User: The target is a DUF4920 domain-containing protein from Flavobacteriaceae.

Target sequence: MKKILFILALAGVTIACKNEKTEVEQPVEVQEIAVNYQSIGDEITDKEVLTKSQMAEKFKSLKTGDTLNLKFSSEVKEVCQKKGCWMKVDMGEEVAMVRFKDYGFFMPKDIAGQEIILNGKAYIEEMSVEDQRHYAEDGGKSEEEIAAITEVKRTLAFEADGVLIPQVEKE

Starting minibinder: NQMPDFTPQEMRDFLEFRRILRRYRRYRRQGRTGTRRYRRMERRLREIYTRLFGPDGFWEMIR

Backbone model:
Amino acid sequence: MKKILFILALAGVTIACKNEKTEVEQPVEVQEIAVNYQSIGDEITDKEVLTKSQMAEKFKSLKTGDTLNLKFSSEVKEVCQKKGCWMKVDMGEEVAMVRFKDYGFFMPKDIAGQEIILNGKAYIEEMSVEDQRHYAEDGGKSEEEIAAITEVKRTLAFEADGVLIPQVEKE
Amino acid sequence: NQMPDFTPQEMRDFLEFRRILRRYRRYRRQGRTGTRRYRRMERRLREIYTRLFGPDGFWEMIR
Repeated sequence: MKKILFILALAGVTIACKNEKTEVEQPVEVQEIAVNYQSIGDEITDKEVLTKSQMAEKFKSLKTGDTLNLKFSSEVKEVCQKKGCWMKVDMGEEVAMVRFKDYGFFMPKDIAGQEIILNGKAYIEEMSVEDQRHYAEDGGKSEEEIAAITEVKRTLAFEADGVLIPQVEKE
Repeated sequence: NQMPDFTPQEMRDFLEFRRILRRYRRYRRQGRTGTRRYRRMERRLREIYTRLFGPDGFWEMIR
């Protein structure tokens, strides 16, 4: 008689677990058309990718000195037109400055406007007034331009180890 | 490909840049940023970087 009450309690717990599993198993994530990518750097997947808005929120929560390993998608705003050694990606009100791990790979120069996938390390780059003035002087800036530098510069930064670029259908 | 088309001169510059950058970052990790050698490496990095890539993004790319 007393053993039956234990069975009912266990059944209640198992029902709750099943409900959570069922809720997680919603595979309607996307009618994913097979997308052909140019893979640059390390191989990465197009799964579990943060949206631009989610990535922008990650940057807002990030403190100088910390890093986060993240994968996200956003629009390329600008690429270095000499060799593709850096790019800027959209973060809404700001842009993120992207460099590539170890200078081991570079971007095509003609991808501005495309939405791409990046994997790597997100961080805040902080440059003191002293450093900014030093770099400005070495870069040939005027005394007026140097004197106008009075604030610490904070840059949304990303070091990519892998990038996926959607392919244009040419072959 | 994953690398741009470098001329032979650009490839020599790029290899020098990567070699200096590795040493420059080591000095930075070691706290040797106040040395004359560190400043000299930084000026050389700026010269090569600007020639290969233009002036934009220099300090973000070397720090």

Expert: All structures and effects on binding here are computed predictions, presumably reasonable but not measured.

User: Does mutating the binder's phenylalanine 6 to leucine hurt or help binding?

Expert: It is predicted to hurt, so the start remains the running best. Leu6, in the opening loop, rests against the target's Lys83 just as the ring does. The contacts don't explain the loss.

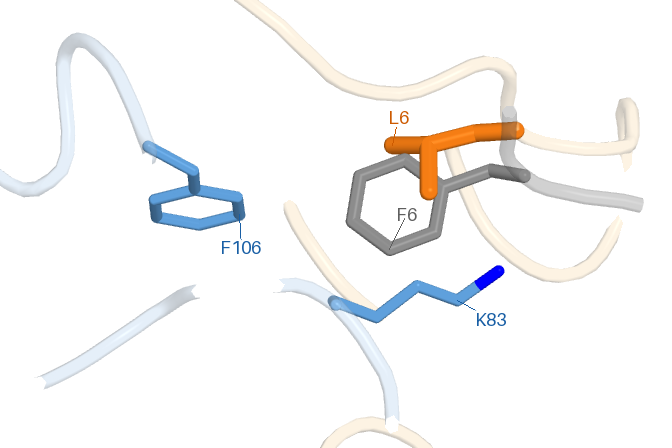
Phenylalanine 6 to leucine, with the old side chain gray, the new one orange, and target Lys83 and Phe106 blue. Each close-up shows one of several predicted models, with close polar atoms joined by dashes; the description keeps to bonds found in a majority of the models.

User: Does the tryptophan 59 to tyrosine variant gain or lose affinity?

Expert: Neither; predicted affinity is about unchanged, and the mutation is not kept. In the third helix, Tyr59 still lies against the target's Tyr135 but no longer reaches its Met127. The larger ring appears dispensable.

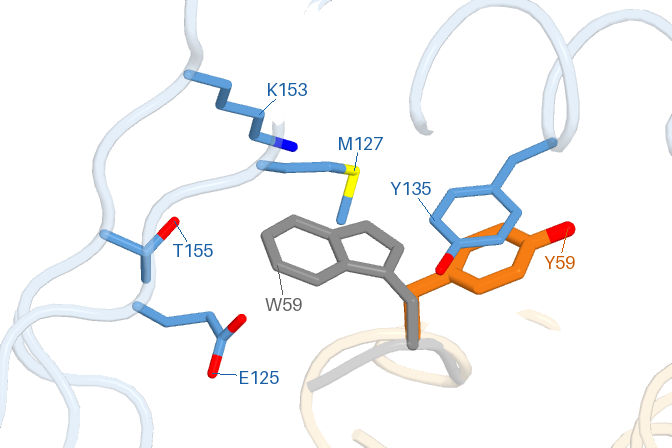
Tryptophan 59 to tyrosine, with target Met127 and Tyr135.

User: Is the glutamate 60 to phenylalanine variant a poorer binder than the running best?

Expert: No, it is predicted to bind better, and becomes the running best. Glu60, in the third helix, touches the target's Met97 and makes a backbone hydrogen bond to its Arg99. Phe60 keeps these and spreads across target Val98, Arg99 and Ala157. A ring probably suits this largely nonpolar strand surface better than a carboxylate, which is costly to take out of water.

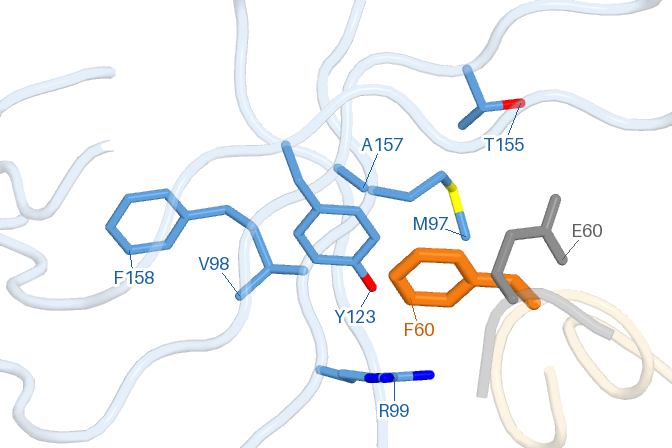
Glutamate 60 to phenylalanine, with target Met97, Val98, Arg99 and Ala157.

User: With Phe60 in place, do methionine 3 to glutamine, phenylalanine 17 to leucine and arginine 63 to tyrosine hurt or help?

Expert: They hurt badly in the prediction and are dropped. The binder's terminal Arg63 forms salt bridges with target Glu125 and Asp131; neutral Tyr63 hydrogen-bonds to Asp131 but cannot pair charges. Gln3 trades contact with target Phe106 for a hydrogen bond to the target's Gly104 backbone, while Leu17 still meets target Tyr103. The lost salt bridges are a likely cause, though not an isolated one.

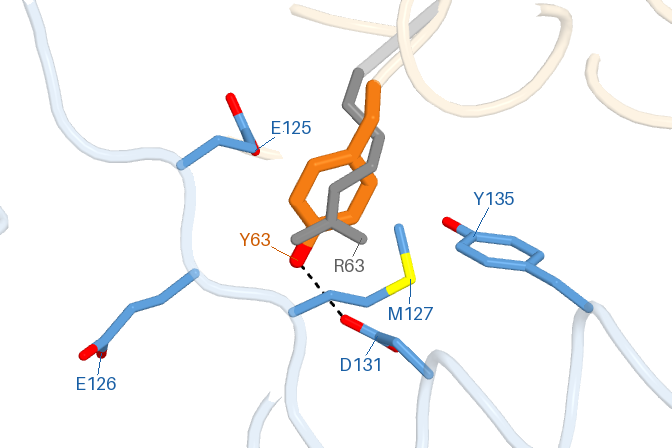
Arginine 63 to tyrosine, with target Glu125, Asp131 and Tyr135.

User: Is affinity gained or lost with phenylalanine 14 to leucine, tryptophan 59 to phenylalanine and arginine 63 to tyrosine?

Expert: Predicted affinity falls, so the running best stands. Leu14, in the first helix, retains target Tyr103 and Phe106, and Phe59 adds target Glu125 and Met127. Tyr63, however, merely leans on Glu125. Extra packing nearby may be a poor substitute for the arginine's polar network.

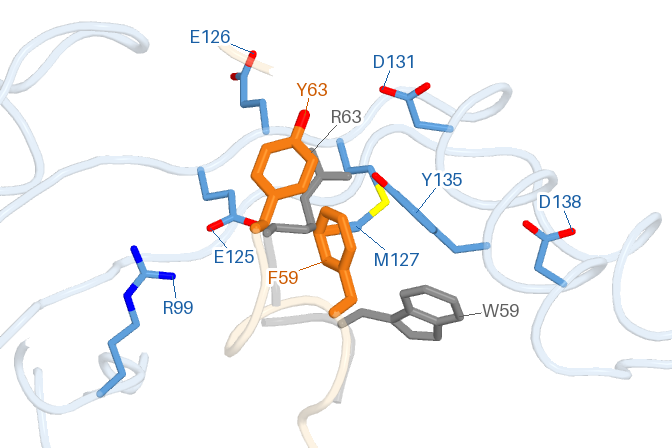
Arginine 63 to tyrosine and tryptophan 59 to phenylalanine, with target Glu125, Met127 and Tyr135.

User: Do arginine 46 to methionine, leucine 52 to phenylalanine and phenylalanine 53 to tyrosine make a poorer binder?

Expert: Yes, a poorer one as modelled, and it is set aside. In the second helix, Met46 loses a glancing contact with target Asp138, Phe52 settles against target Lys83, and Tyr53 hydrogen-bonds to target Tyr103. Elsewhere, the binder's Asp5, Asp56 and Met61 lose contacts, so the bulkier rings may disturb the fit.

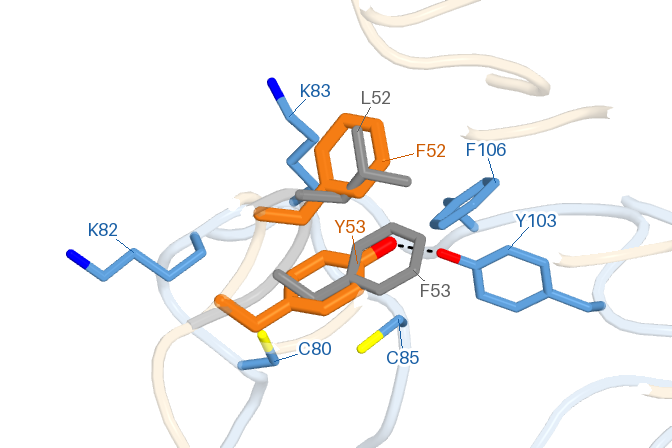
Phenylalanine 53 to tyrosine and leucine 52 to phenylalanine, with target Lys82, Lys83, Cys85 and Tyr103.

User: Say whether glutamine 2 to tyrosine, tyrosine 49 to tryptophan and tryptophan 59 to tyrosine hurt or help.

Expert: Neither, by prediction, so none is kept. Tyr2 adds packing against target Phe106, Met107 and Pro108, Trp49 adds target Trp86 and Tyr103, and Tyr59 stays on target Tyr135. The binder's Phe60 and Met61 shed some contacts, perhaps cancelling the gains.

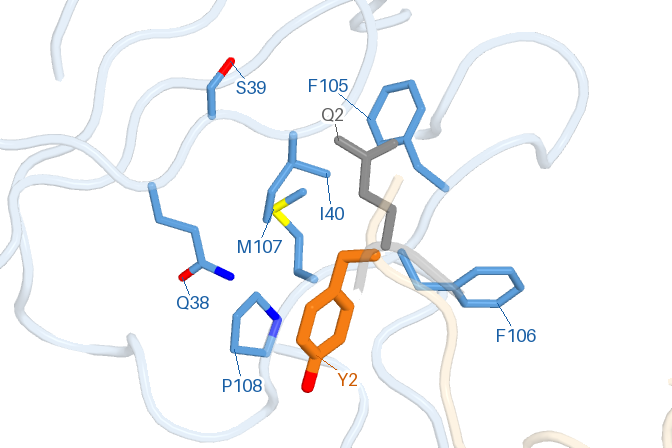
Glutamine 2 to tyrosine, with target Ile40, Phe106, Met107 and Pro108.

User: Does arginine 25 to glutamate gain or lose affinity?

Expert: Neither; computed affinity is about level, and Arg25 stays. This first-helix arginine sits near the target's Arg99. Glu25 removes the like-charge pairing but finds no stable partner, suggesting that the repulsion costs little.

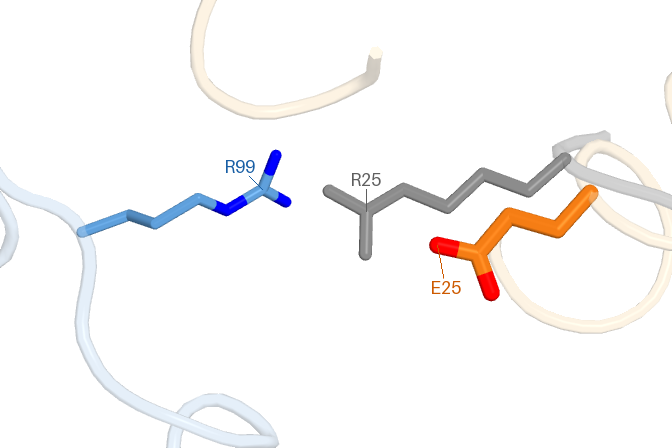
Arginine 25 to glutamate, with target Arg99.

User: Is a design with glutamine 2 to asparagine, glutamate 42 to lysine and phenylalanine 60 to glutamine poorer than the running best?

Expert: Yes, it is expected to bind less well and is discarded. Asn2 adds a hydrogen bond to the target's Phe106 backbone, but Lys42 loses the one to target His134. Gln60 gives up packing against target Val98, Arg99 and Ala157. That fits the value of a ring there, although Lys42 may share the blame.

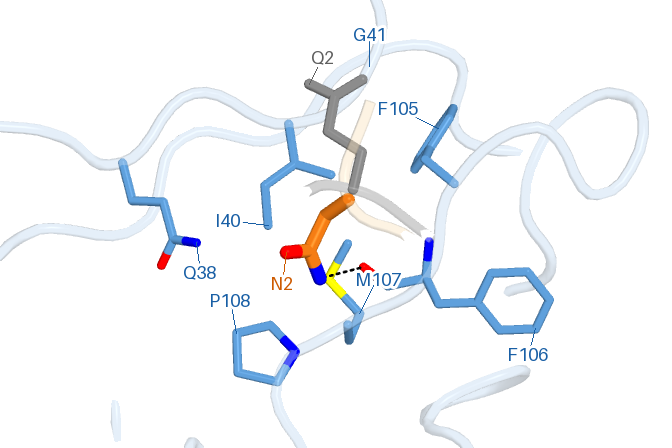
Glutamine 2 to asparagine, with target Ile40 and Phe106.

User: Do glutamine 2 to tyrosine, methionine 61 to phenylalanine and arginine 63 to glutamine hurt or help?

Expert: They hurt predicted binding and are not carried forward. Tyr2 again covers more surface, but Phe61, in the third helix, loses the methionine's hold on target Trp86 and Arg99, and Gln63 forms no salt bridges. Either loss could outweigh the added packing.

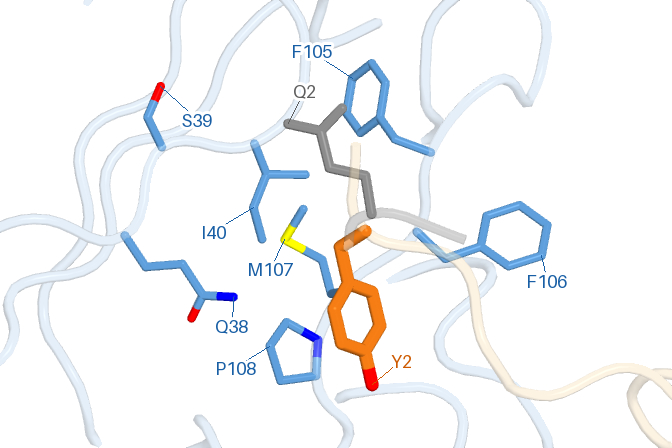
Glutamine 2 to tyrosine, with target Ile40, Phe106, Met107 and Pro108.

User: Tell me whether tyrosine 49 to alanine gains or loses affinity.

Expert: Neither; modelled affinity hardly moves, and the running best is unchanged. Tyr49, in the second helix, touches target Cys85, whereas alanine makes no lasting contact. The ring seems to contribute little despite sitting at the interface.

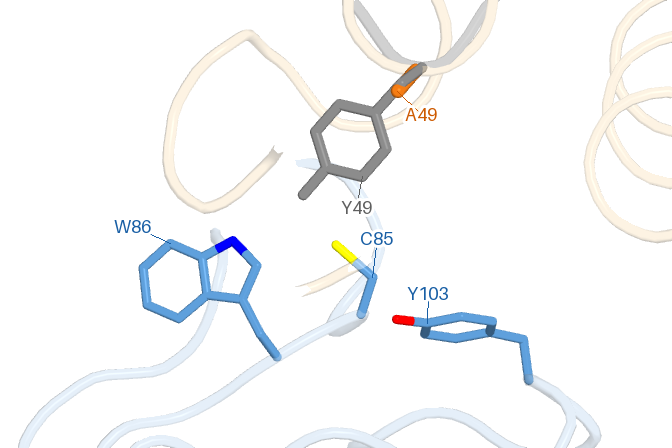
Tyrosine 49 to alanine, with target Cys85, Trp86 and Tyr103.

User: Do arginine 39 to lysine, phenylalanine 60 to isoleucine and methionine 61 to leucine give a poorer binder?

Expert: Yes, the prediction is poorer, so they are dropped. Lys39, in the second helix, loses a hydrogen bond to target His134. Ile60 reaches only target Met97 and Thr155, and Leu61 no longer nestles against target Cys85 and Tyr103. Shape probably matters here as well as hydrophobicity, though the effects can't be separated.

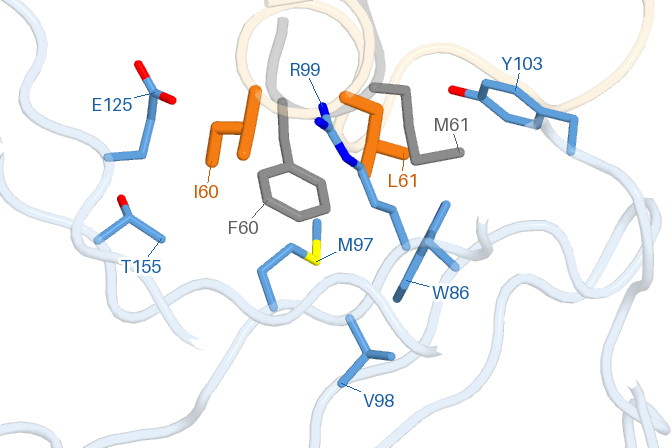
Phenylalanine 60 to isoleucine and methionine 61 to leucine, with target Trp86, Met97, Arg99 and Tyr103.

User: Do phenylalanine 17 to tyrosine, glutamate 42 to proline and leucine 52 to valine hurt or help?

Expert: Neither, as computed, and none is adopted. Tyr17 adds a hydrogen bond to target Tyr103. Pro42 exchanges the bond to target His134 for contact with target Tyr135, and removes a negative charge near target Asp138. Val52, like leucine, only grazes target Lys82 and Lys83. These trades may balance out.

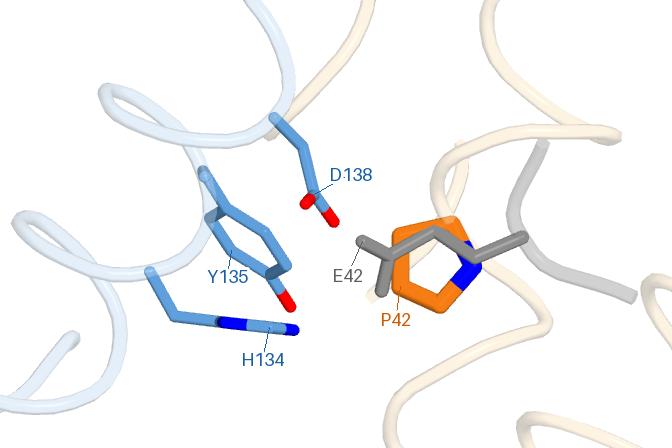
Glutamate 42 to proline, with target His134, Tyr135 and Asp138.

User: Does the arginine 25 to lysine variant gain or lose affinity?

Expert: Neither; expected affinity is much the same, so Arg25 remains. Lysine leaves a positive charge near target Arg99. With glutamate also making little difference, this position looks indifferent to charge.

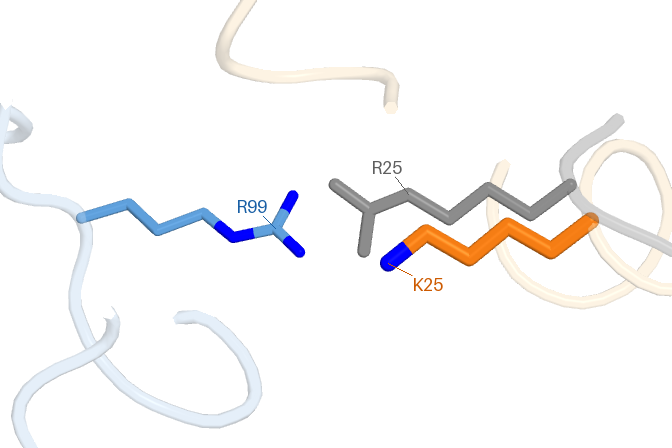
Arginine 25 to lysine, with target Arg99.

User: Is the proline 4 to aspartate variant a poorer binder than the running best?

Expert: No, it is predicted to be roughly equivalent, and is not kept. Asp4 loses the proline's contacts with target Lys83 and Phe106, and the binder's Gln2 loses its backbone pairing with Phe106. New contacts from binder Phe6, Arg18 and Arg25 may compensate.

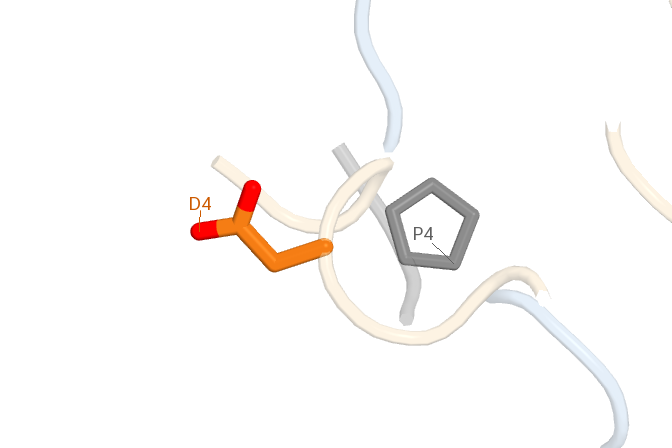
Proline 4 to aspartate, with the old binder laid onto the new pose and no target residue near enough to draw.

User: Say whether leucine 52 to glutamate, phenylalanine 60 to tyrosine and arginine 63 to tyrosine hurt or help.

Expert: They hurt predicted binding greatly, and the running best holds. Glu52 stays at the fringe of the interface. Tyr60 keeps its packing only with target Met97, perhaps because its hydroxyl suits the nonpolar patch poorly. Tyr63 again forfeits the salt bridges, so the damage may come from both places.

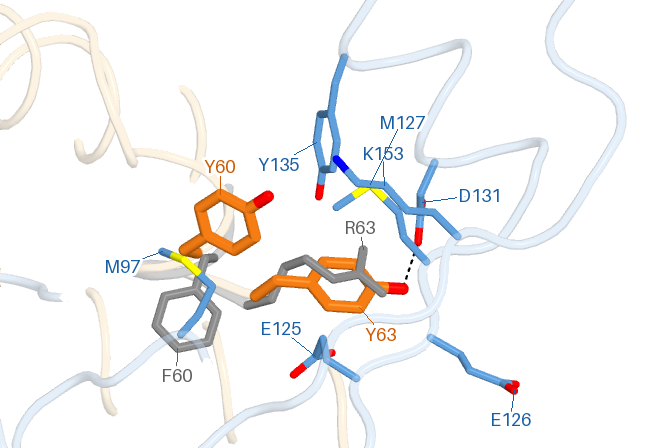
Arginine 63 to tyrosine and phenylalanine 60 to tyrosine, with target Met97, Glu125, Asp131 and Tyr135.

User: Is affinity gained or lost with glutamine 2 to asparagine, glycine 57 to asparagine and tryptophan 59 to glutamate?

Expert: Predicted affinity rises, making this the running best. Asn2 adds a hydrogen bond to the target's Phe106 backbone. In the loop before the third helix, Asn57 lies against target Trp86 and Met97, where glycine only brushes Trp86. Glu59 keeps contact with target Tyr135 and adds target Met127. No mutation can take sole credit, and Asn2 also appears in a poorer design.

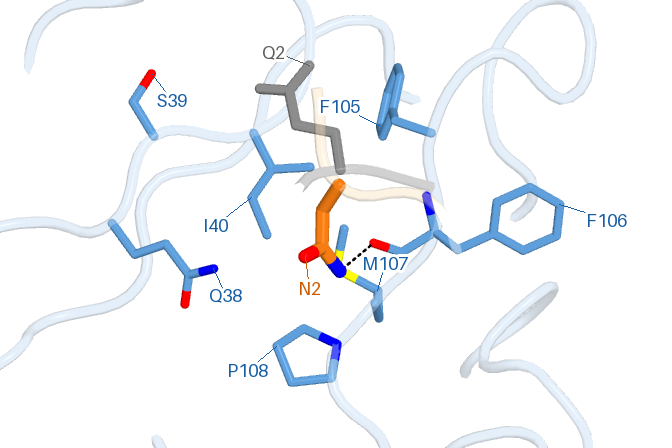
Glutamine 2 to asparagine, with target Ile40, Phe105 and Phe106.

User: Which design is best overall?

Expert: The one carrying Asn2, Asn57, Glu59 and Phe60, which is predicted to bind far better than the start, with a confidently modelled interface.

Its sequence: NNMPDFTPQEMRDFLEFRRILRRYRRYRRQGRTGTRRYRRMERRLREIYTRLFGPDNFEFMIR

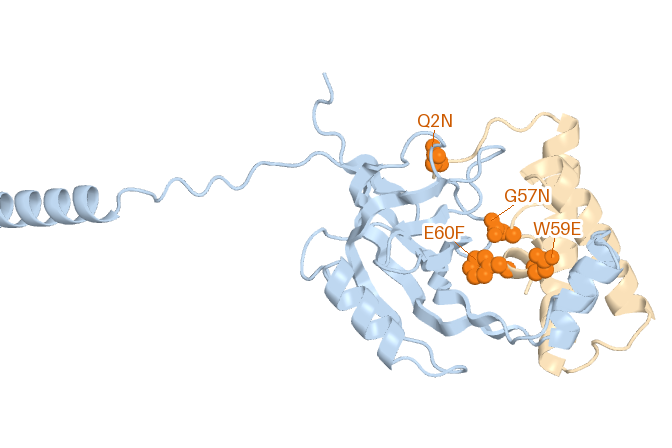
The final complex, with the target pale blue, the binder pale orange and side chains that differ from the start as orange spheres.

User: What does this target want from a binder?

Expert: The predictions favor phenylalanine at binder position 60, covering target Met97, Val98, Arg99 and Ala157; this is the only gain traced to a single mutation. They also appear to favor a flexible Met61 among target Cys85, Trp86, Arg99 and Tyr103, and a positive Arg63 against target Glu125 and Asp131. Every design replacing either fares worse, though always alongside other mutations.

Elsewhere on the binder, phenylalanine is preferred to leucine at position 6, and Asn2, Asn57 and Glu59 are favored as a group. The rings of binder Phe14 and Phe53 cover target Tyr103 and Phe106, although neither is tested alone. Binder positions 4, 25 and 49 tolerate the changes tried.

The predictions argue against removing the charge at 63, putting polar or branched side chains at 60, and adding bulk merely to touch more of the target.